The starting design was a 65-residue minibinder directed at endonuclease III, a DNA repair enzyme, from Halobacteria.

Target sequence: MKDYNQKSEILIDTAEWILEEFGSAAAFDVFVKDEDPEAVRETLLEVRGVGPKTADCVLLFAGGRVGVFPVDTHVHRIYRRLGIAPADADHEAVREVLEREVPAAKCGFGHTATIQFGRDYCTARKPACLEDPDACPMGDLCDQIGVYPATGEVVDPADAVN

Starting binder sequence: MDLEELKEKLLEALKEVEEEYGDDDDDDYVVISRFKVGDENVRVVFVFDGDDDDDLDAKFFFPEQ

Here is the predicted structure of the unmutated complex.
């Protein structure tokens, strides 16, 4: 099981890095909770296997930070389909739009709610609006970038004709 | 903190999380596991990525206070 072996290595390497760099897990916890969020993010990104989404999830869920909107595959897809972020935006560009436009206190809820919306309605392959335009609660606000009910096609928003 | 005990507990936590969540290849999750190493409480935050982007499925830990 390749994924398990790689995950095991990353987990152990991360634990060793924490103890070497911070001296203790408690000191690391204080760092994640209390230090400047951008400095924490940059430090976490130095760790193998930790990308922007993981670093932001640590800030949000472990650090309790406001104004942090982690961007996973659901968030990246959905805000481009809605037309709120540019169709060709990468994960970081989507994050920048959301952290600018969403009130800081609502970013964590926005992240969680968006993921649930992606599971229940705006799925990658068969968003609910393909079958029934009234099935999606966001219908009045959605530009449907990359979603074509007339043909049943779904494409990545960056590849959309518009 | 005993490093070898920490490593053993981290791998046990990873195994449990993989058994419960390892079959879901389209979803992203954050799972929090808690355990003790000696007399210290440890909290591990597992971040799963449901697809192949720049993030690996990273495993991360920090203590409870």
């Amino acid at each position: 099981m390749k994924d398990y072996n790689q995950k095991s290595e990353i987990l152990i390497d991360t634990a060793e890095w924490i103890l070497e760099e911070f001296g203790s897990a408690a000191a690391f916890d204080v760092f994640v909770k209390d230090e400047d969020p951008e400095a924490v993010r940059e430090t976490l990104l130095e760790v193998r296997g930790v990308g922007p989404k993981t670093a932001d999830c640590v800030l949000l869920f472990a650090g309790g930070r406001v104004g942090v909107f982690p961007v996973d595959t659901h968030v990246h897809r959905i805000y481009r389909r809605l037309g709120i972020a540019p169709a060709d935006a990468d994960h970081e560009a989507v994050r920048e739009v959301l952290e600018r436009e969403v009130p800081a206190a609502k970013c964590g809820f926005g992240h969680t709610a968006t993921i649930q919306f992606g599971r229940d309605y705006c799925t990658a392959r068969k968003p609910a609006c393909l079958e029934d335009p009234d099935a999606c609660p966001m219908g009045d606000l959605c530009d449907q970038i990359g979603v074509y009910p007339a043909t049943g096609e779904v494409v990545d928003p960056a590849d959309a004709v518009n | 903190m005993d490093l070898e005990e920490l490593k053993e507990k981290l791998l046990e936590a990873l195994k449990e999380v993989e058994e419960e969540y390892g079959d879901d290849d389209d979803d992203d999750y954050v799972v929090i596991s808690r355990f003790k190493v000696g007399d210290e409480n440890v909290r591990v935050v597992f971040v799963f990525d449901g697809d192949d982007d720049d993030d690996l499925d990273a495993k991360f830990f920090f203590p409870e206070q």

The binder laid its first helix against the target's N-terminal helix. Its third strand placed Phe60, Phe61 and Phe62 along a largely hydrophobic target surface that included Ala15, Ile18, Phe28 and Val58, while acidic binder residues paired with target Lys7 and Arg119.

All structures and changes in binding were computed, not measured. Each candidate carried substitutions in the binder and was compared with the template, the best design up to that point.

## Candidate 1

With glutamine 65 changed to asparagine, predicted interaction with the target was essentially unaffected. This terminal residue had no stable contact as glutamine and only grazed target Lys33 as the shorter amide. The template was kept.

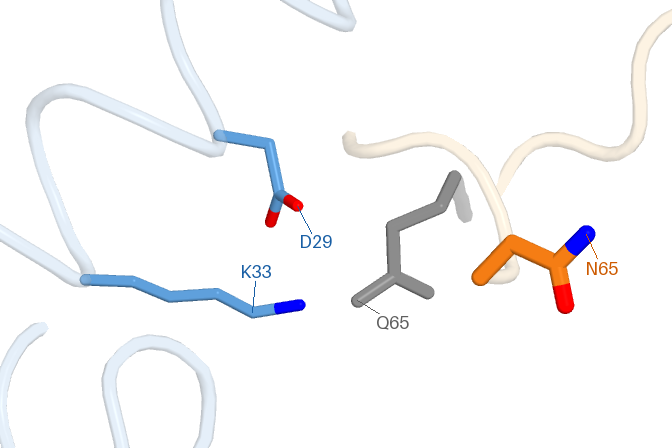
Glutamine 65 to asparagine near target Asp29 and Lys33, with the old side chain in gray, the new one in orange and target residues in blue. In every panel, a dashed line is a polar contact in that particular model; the discussion ignores those that don't recur across predictions.

## Candidate 2

In the model, glutamate 64 to aspartate appeared to leave the binder better at binding the target. The substitution shortened a side chain in the C-terminal tail while preserving its charge. Neither residue touched the target consistently, so the contacts did not explain the gain. Asp64 was carried forward.

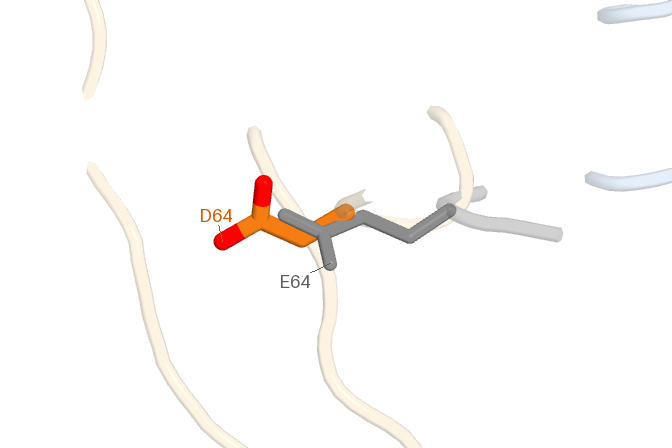
Glutamate 64 to aspartate, with no target residue close enough to be drawn.

## Candidate 3

The binder was modified by tyrosine 29 to phenylalanine, valine 30 to alanine and phenylalanine 61 to isoleucine, and its predicted affinity fell sharply. No reliable pose emerged. In the template, binder Tyr29 had brushed target Arg119, Val30 had rested against target Phe61, and the binder's own Phe61 had covered target Ala15, Ile18, Leu19 and Ala25. Shrinking hydrophobic side chains at separate sites may have undermined docking, but the effects could not be separated.

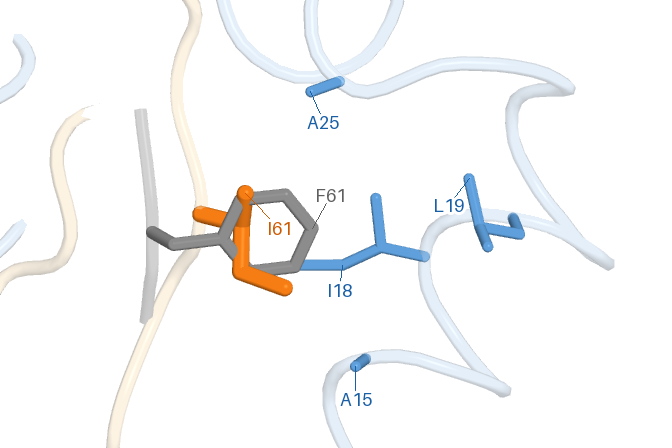
Phenylalanine 61 to isoleucine beside target Ala15, Ile18, Leu19 and Ala25.

## Candidate 4

Under the lysine 59 to alanine substitution, modelled interaction with the target was favoured. The third-strand lysine had lain against target Leu11, whereas alanine only skimmed target Leu11 and Thr14. Binder Asp57 gained a salt bridge to target Lys53, although binder Leu14 lost target Ser8. Removing a long, charged side chain from a nonpolar surface plausibly let the strand settle better. Ala59 joined the template.

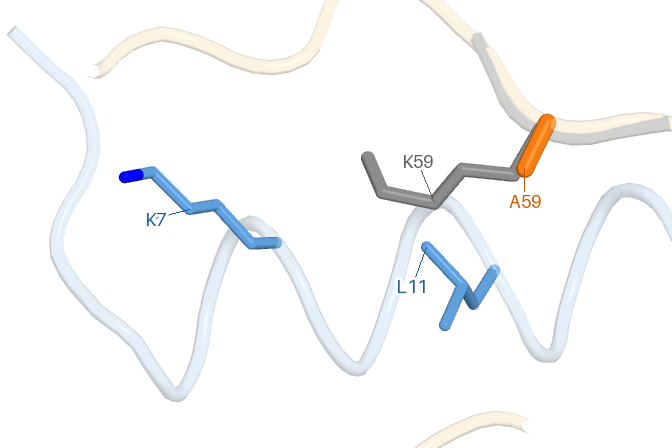
Lysine 59 to alanine beside target Lys7 and Leu11.

## Candidate 5

Phenylalanine 61 to leucine, proline 63 to glutamine and glutamine 65 to asparagine together appeared to leave the binder no better or worse at binding in the model. Leu61 kept target Leu19 and Ala25 but lost Ala15 and Ile18. Gln63 kept target Ala25 and Ala26 but lost Asp29, which Asn65 lightly touched. Gains elsewhere, including a salt bridge from binder Asp55 to target Lys2, may have offset these losses. The template was unchanged.

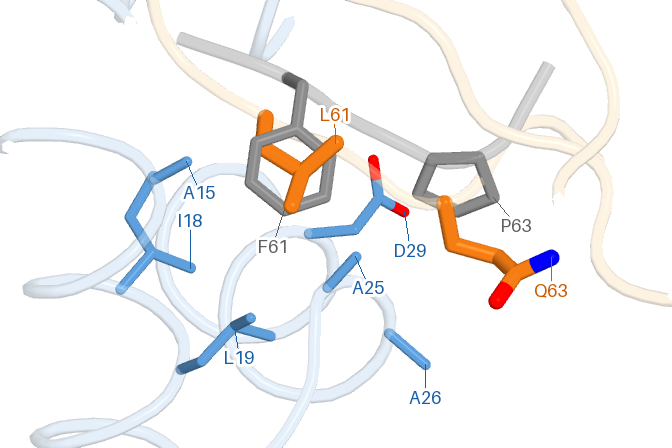
Phenylalanine 61 to leucine and proline 63 to glutamine, with target Ala15, Ile18, Leu19, Ala25, Ala26 and Asp29.

## Candidate 6

When aspartate 57 was changed to valine, predicted affinity fell. From the third strand, the aspartate had formed a salt bridge with target Lys53 and a hydrogen bond with target Thr54. Valine could only rest against Thr54, and the backbone hydrogen bond from binder Phe48 to target Lys53 also disappeared. This polar site appeared to need a polar partner, and Asp57 was retained.

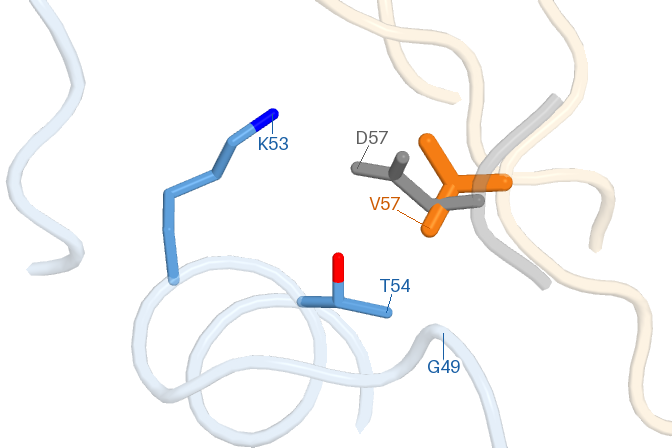
Aspartate 57 to valine beside target Gly49, Lys53 and Thr54.

## Candidate 7

With lysine 15 to methionine, glutamate 18 to glutamine and phenylalanine 46 to methionine, predicted interaction was strongly disfavoured. The pose shifted. In the first helix, Met15 and Gln18 both leaned on target Tyr4, but the neutral glutamine gave up glutamate's salt bridge to target Lys7. In the second strand, Met46 lost the phenylalanine's contact with target Leu11. Binder Arg43 also lost its salt bridge to target Asp29. No single substitution could be held responsible.

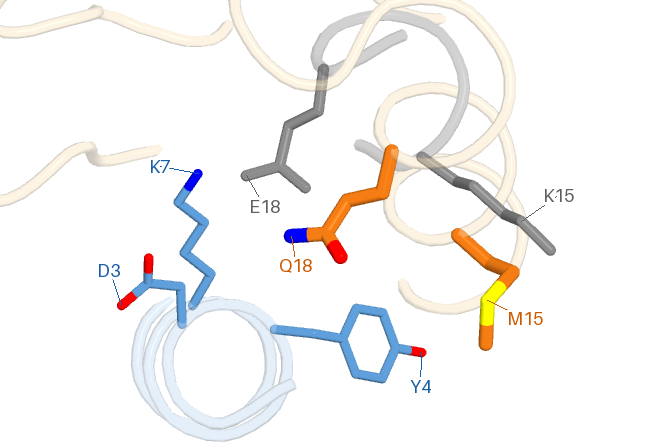
Glutamate 18 to glutamine and lysine 15 to methionine beside target Asp3, Tyr4 and Lys7.

## Candidate 8

In the model, valine 47 to arginine, phenylalanine 60 to methionine and phenylalanine 61 to isoleucine left the binder far worse at binding. It could not be placed with confidence. Binder Val47 had sat against target Thr54 and Cys57, and Phe60 had filled a pocket lined by target Thr14, Ile18, Phe28, Leu44, Val50 and Val58. Adding a bulky charge at a snug site while removing adjacent aromatic rings probably disrupted the central packing.

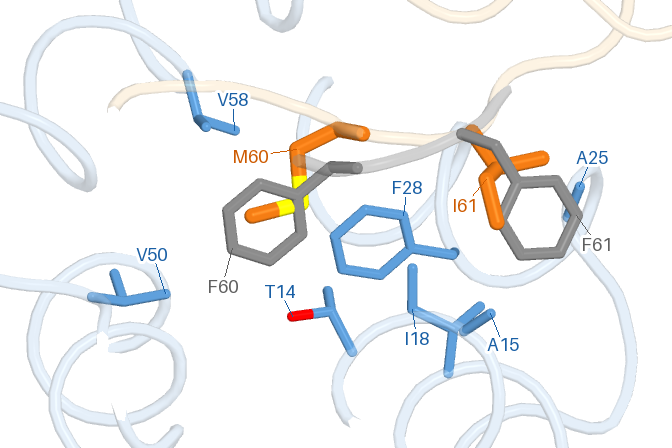
Phenylalanine 60 to methionine and phenylalanine 61 to isoleucine among target Thr14, Ala15, Ile18, Ala25, Phe28, Val50 and Val58.

## Candidate 9

The binder received leucine 10 to lysine, aspartate 52 to glutamate and proline 63 to threonine, and its computed affinity dropped steeply. The model again gave no dependable pose. Binder Leu10 had met target Leu11, Pro63 had lain against target Ala25, Ala26 and Asp29, and Asp52 had lacked a stable contact. A charge at the hydrophobic junction between the helices was a plausible cause, but it was not tested alone.

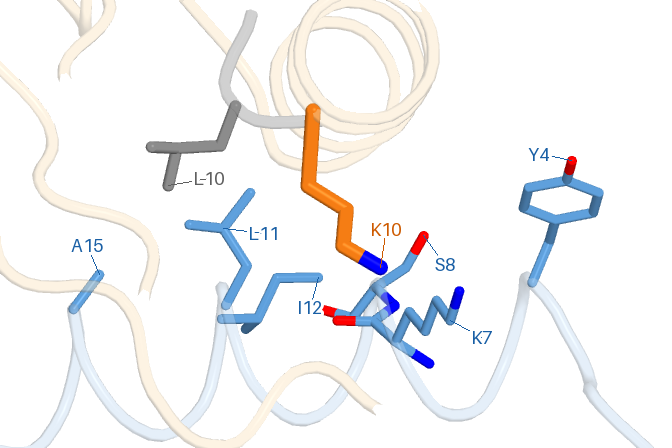
Leucine 10 to lysine beside target Tyr4, Lys7, Ser8, Leu11, Ile12 and Ala15.

## Candidate 10

Under aspartate 27 to glycine, phenylalanine 61 to tyrosine and phenylalanine 62 to tyrosine, modelled interaction was heavily disfavoured. Glycine gave up the loop's salt bridge to target Arg119. Tyr61 kept only target Ala15, and Tyr62 lost target Phe28 and Val32 while keeping Asp29 and Ala62. Hydroxyl groups are costly to bury against nonpolar surfaces, which may have compounded the loss of the charge pair.

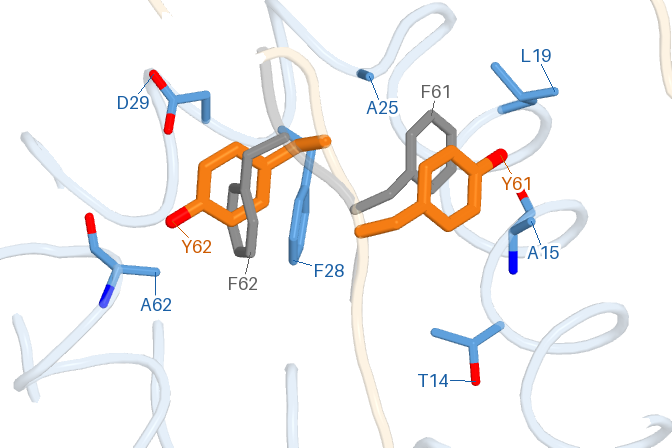
Phenylalanines 61 and 62 to tyrosine, with target Thr14, Ala15, Leu19, Ala25, Phe28, Asp29 and Ala62.

## Candidate 11

Phenylalanine 46 to serine appeared to leave the modelled binder much worse at binding. The small polar side chain lost contact with target Leu11. Salt bridges from binder Lys7 to target Glu16 and from binder Asp57 to target Lys53 also vanished. Such dispersed losses suggested that the ring helped hold the binder's helix and strands in position.

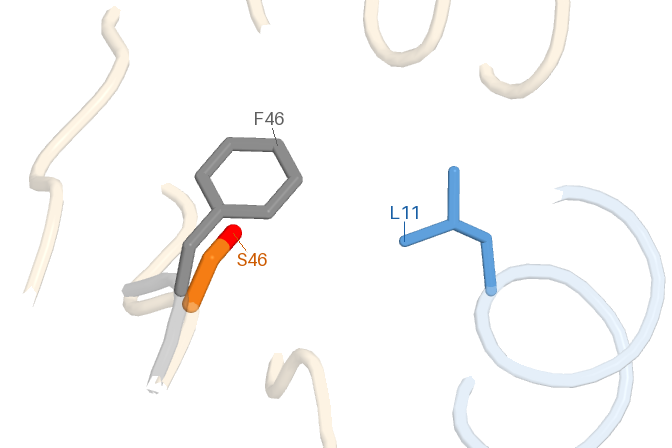
Phenylalanine 46 to serine beside target Leu11.

## Candidate 12

With phenylalanine 61 to leucine as the sole substitution, predicted affinity fell sharply. Leucine still reached target Ala15, Ile18 and Leu19 but lost Ala25, and binder Arg43 lost its salt bridge to target Asp29. The smaller side chain apparently could not span the patch. The same substitution had been tolerated in candidate 5, so its cost seemed to depend on the accompanying changes.

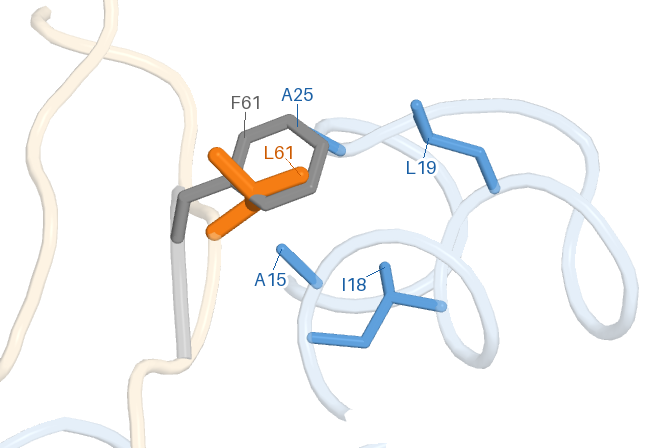
Phenylalanine 61 to leucine beside target Ala15, Ile18, Leu19 and Ala25.

## Candidate 13

Under aspartate 2 to serine, leucine 10 to serine and leucine 56 to valine, predicted interaction was greatly disfavoured. Position 2 remained out of steady contact, and Ser10 still touched target Leu11. Loop residue 56 exchanged packing against target Lys7 for a backbone hydrogen bond to target Lys2. Binder Leu14 lost target Tyr4 and Leu11, and binder Lys7 lost its salt bridge to target Glu16. The helix seemed to have reseated less favourably, though the responsible substitution was not isolated.

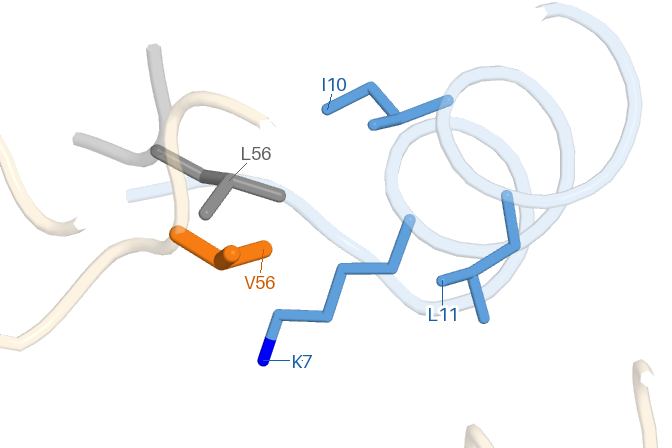
Leucine 56 to valine beside target Lys7, Ile10 and Leu11.

## Candidate 14

In the model, phenylalanine 60 to leucine left the binder far worse at binding. Leucine retained target Thr14, Ile18, Phe28 and Val58 but no longer reached Leu44 or Val50, and binder Phe46 lost target Leu11. Hydrophobicity alone appeared insufficient for a pocket that the larger ring had filled.

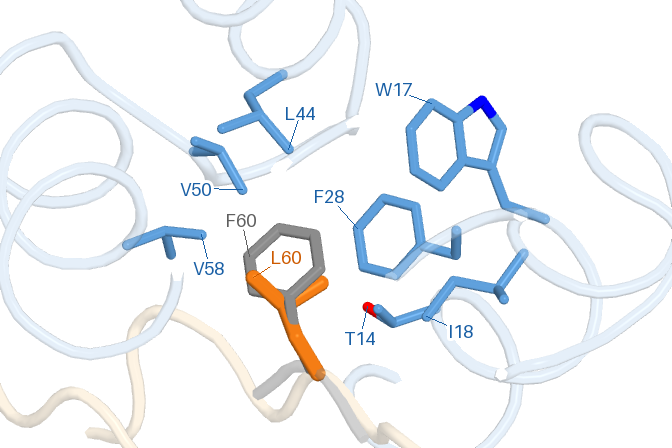
Phenylalanine 60 to leucine among target Thr14, Trp17, Ile18, Phe28, Leu44, Val50 and Val58.

## Candidate 15

The binder was modified by glycine 50 to alanine, and its predicted affinity held about steady. This loop position, previously without a stable contact, now grazed target Asp72, His74 and Arg119, and binder Asp55 gained a salt bridge to target Lys2. The methyl group was accommodated without evident benefit, so the template stood.

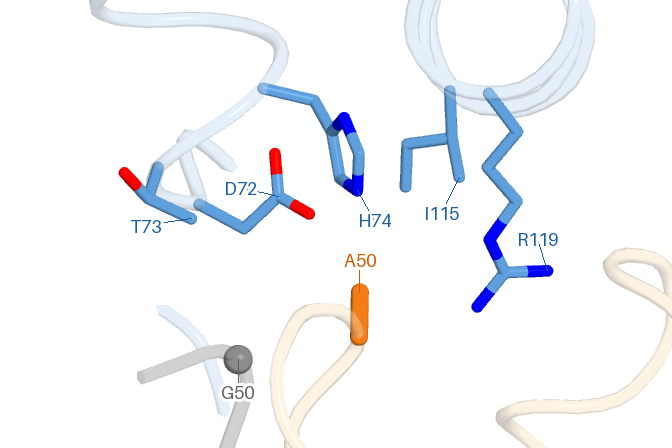
Glycine 50 to alanine near target Asp72, Thr73, His74, Ile115 and Arg119.

## Candidate 16

With leucine 14 to tyrosine, tyrosine 21 to isoleucine and proline 63 to glutamine, computed interaction was favoured. Tyr14 presented a larger surface to the same target residues, Tyr4, Lys7 and Leu11, while position 21 stayed out of steady contact. Gln63 lost target Asp29 but formed a backbone-to-backbone hydrogen bond with target Ala25, plausibly using the amide hydrogen that proline lacks. Binder Leu56 gained a backbone hydrogen bond to target Lys7, whereas Glu18 lost its salt bridge to that lysine and Phe46 lost target Leu11. Credit could not be assigned individually, and all three substitutions entered the template.

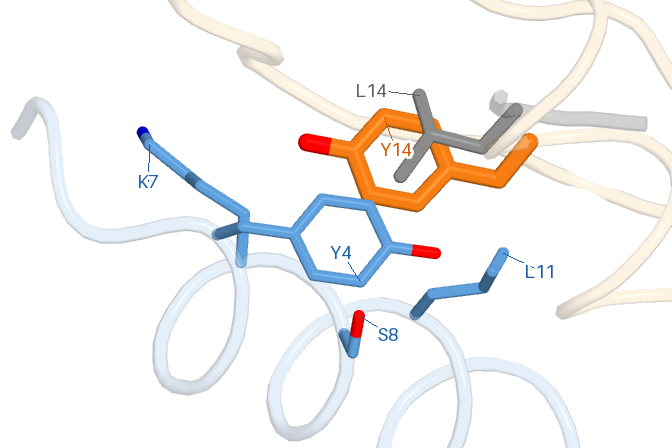
Leucine 14 to tyrosine beside target Tyr4, Lys7, Ser8 and Leu11.

## Candidate 17

On the new template, aspartate 57 to valine appeared to leave the binder much worse at binding in the model. The bonds to target Lys53 and Thr54 gave way to glancing contacts with target Ile10, Gly49 and Thr54, and binder Tyr14 lost target Tyr4. As in candidate 6, a nonpolar side chain seemed unable to replace the carboxylate.

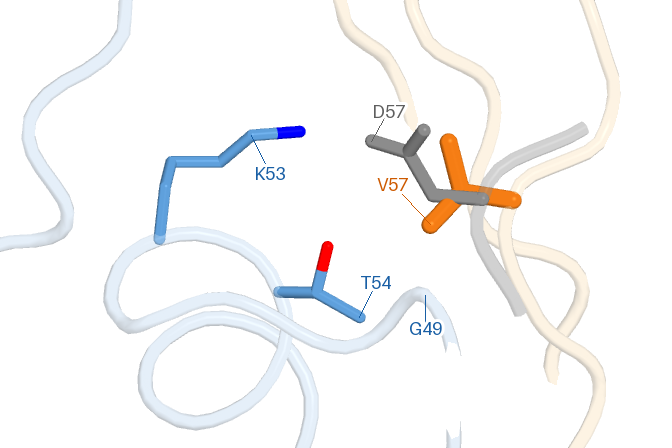
Aspartate 57 to valine near target Gly49, Lys53 and Thr54.

## Candidate 18

When phenylalanine 61 was changed to leucine on this template, predicted affinity fell. Leucine kept target Leu19 and Ala25 but lost Ala15 and Ile18, and binder Gln63 lost its backbone hydrogen bond to target Ala25. As in candidates 5 and 12, leucine covered only part of the surface reached by the ring.

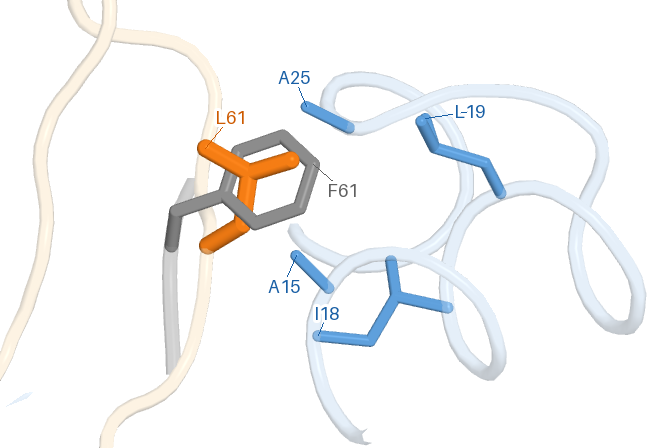
Phenylalanine 61 to leucine near target Ala15, Ile18, Leu19 and Ala25.

## Candidate 19

Under alanine 58 to glycine, modelled interaction was disfavoured. Alanine had lightly touched target Val50 and Thr54, and glycine kept only the latter. Binder Tyr29 lost target His111 and Ile115, while binder Asp28 gained a salt bridge to target Lys53 but approached the like-charged target Asp72. Glycine's flexibility may have loosened the third strand. Ala58 was retained.

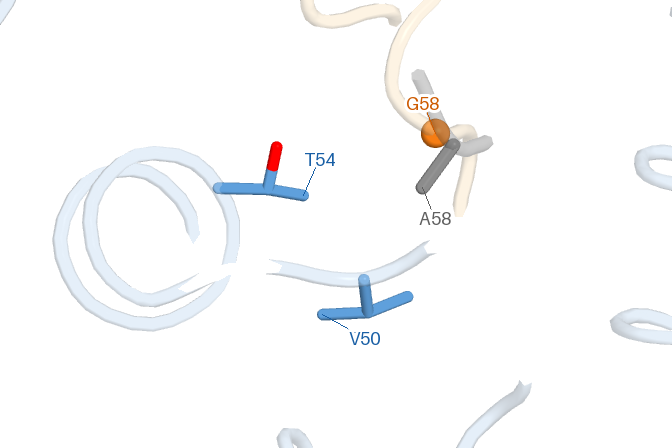
Alanine 58 to glycine beside target Val50 and Thr54.

## Final design and target preferences

Candidate 16 was the best design overall, with a confidently modelled interface and far better predicted binding than the start. It combined leucine 14 to tyrosine, tyrosine 21 to isoleucine, lysine 59 to alanine, proline 63 to glutamine and glutamate 64 to aspartate.

Final binder sequence: MDLEELKEKLLEAYKEVEEEIGDDDDDDYVVISRFKVGDENVRVVFVFDGDDDDDLDAAFFFQDQ

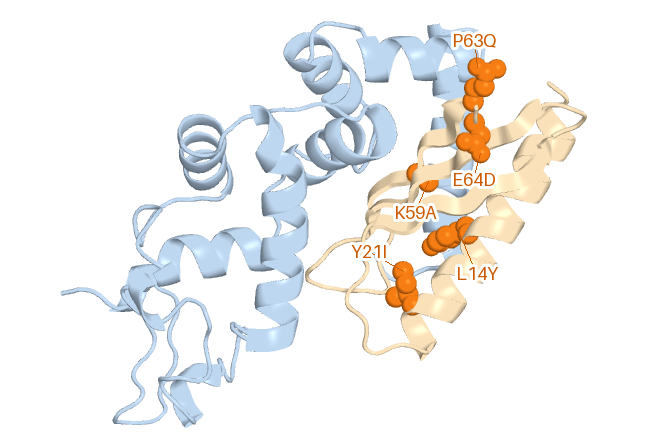
The final complex, with the target in pale blue, the binder in pale orange and side chains that differ from the start as orange spheres.

The predictions favoured an interface centred on the binder's third strand. Phe60 filled the pocket around target Phe28, Leu44 and Val50, and Phe61 spanned target Ala15, Ile18, Leu19 and Ala25. Binder Asp57 supplied a carboxylate to target Lys53 and Thr54, and alanine suited positions 58 and 59. Binder Phe46 was also preferred over serine, perhaps for structural support, since it no longer contacted the target in the final model.

Other features of the favoured design were not tested in isolation. These included binder Leu10, Leu11 and Tyr14 along the target's first helix, hydrophobic Val30, Val47 and Phe62, and Gln63 bonded to the target backbone. Salt bridges from binder Lys7 to target Glu16 and from binder Arg43 to target Asp29 flanked this packing.

The predictions argued against shrinking the rings at binder positions 46, 60 and 61, making position 57 nonpolar, or placing glycine at 58. On weaker evidence from combined substitutions, they also disfavoured adding charges or hydroxyl groups at the hydrophobic contacts.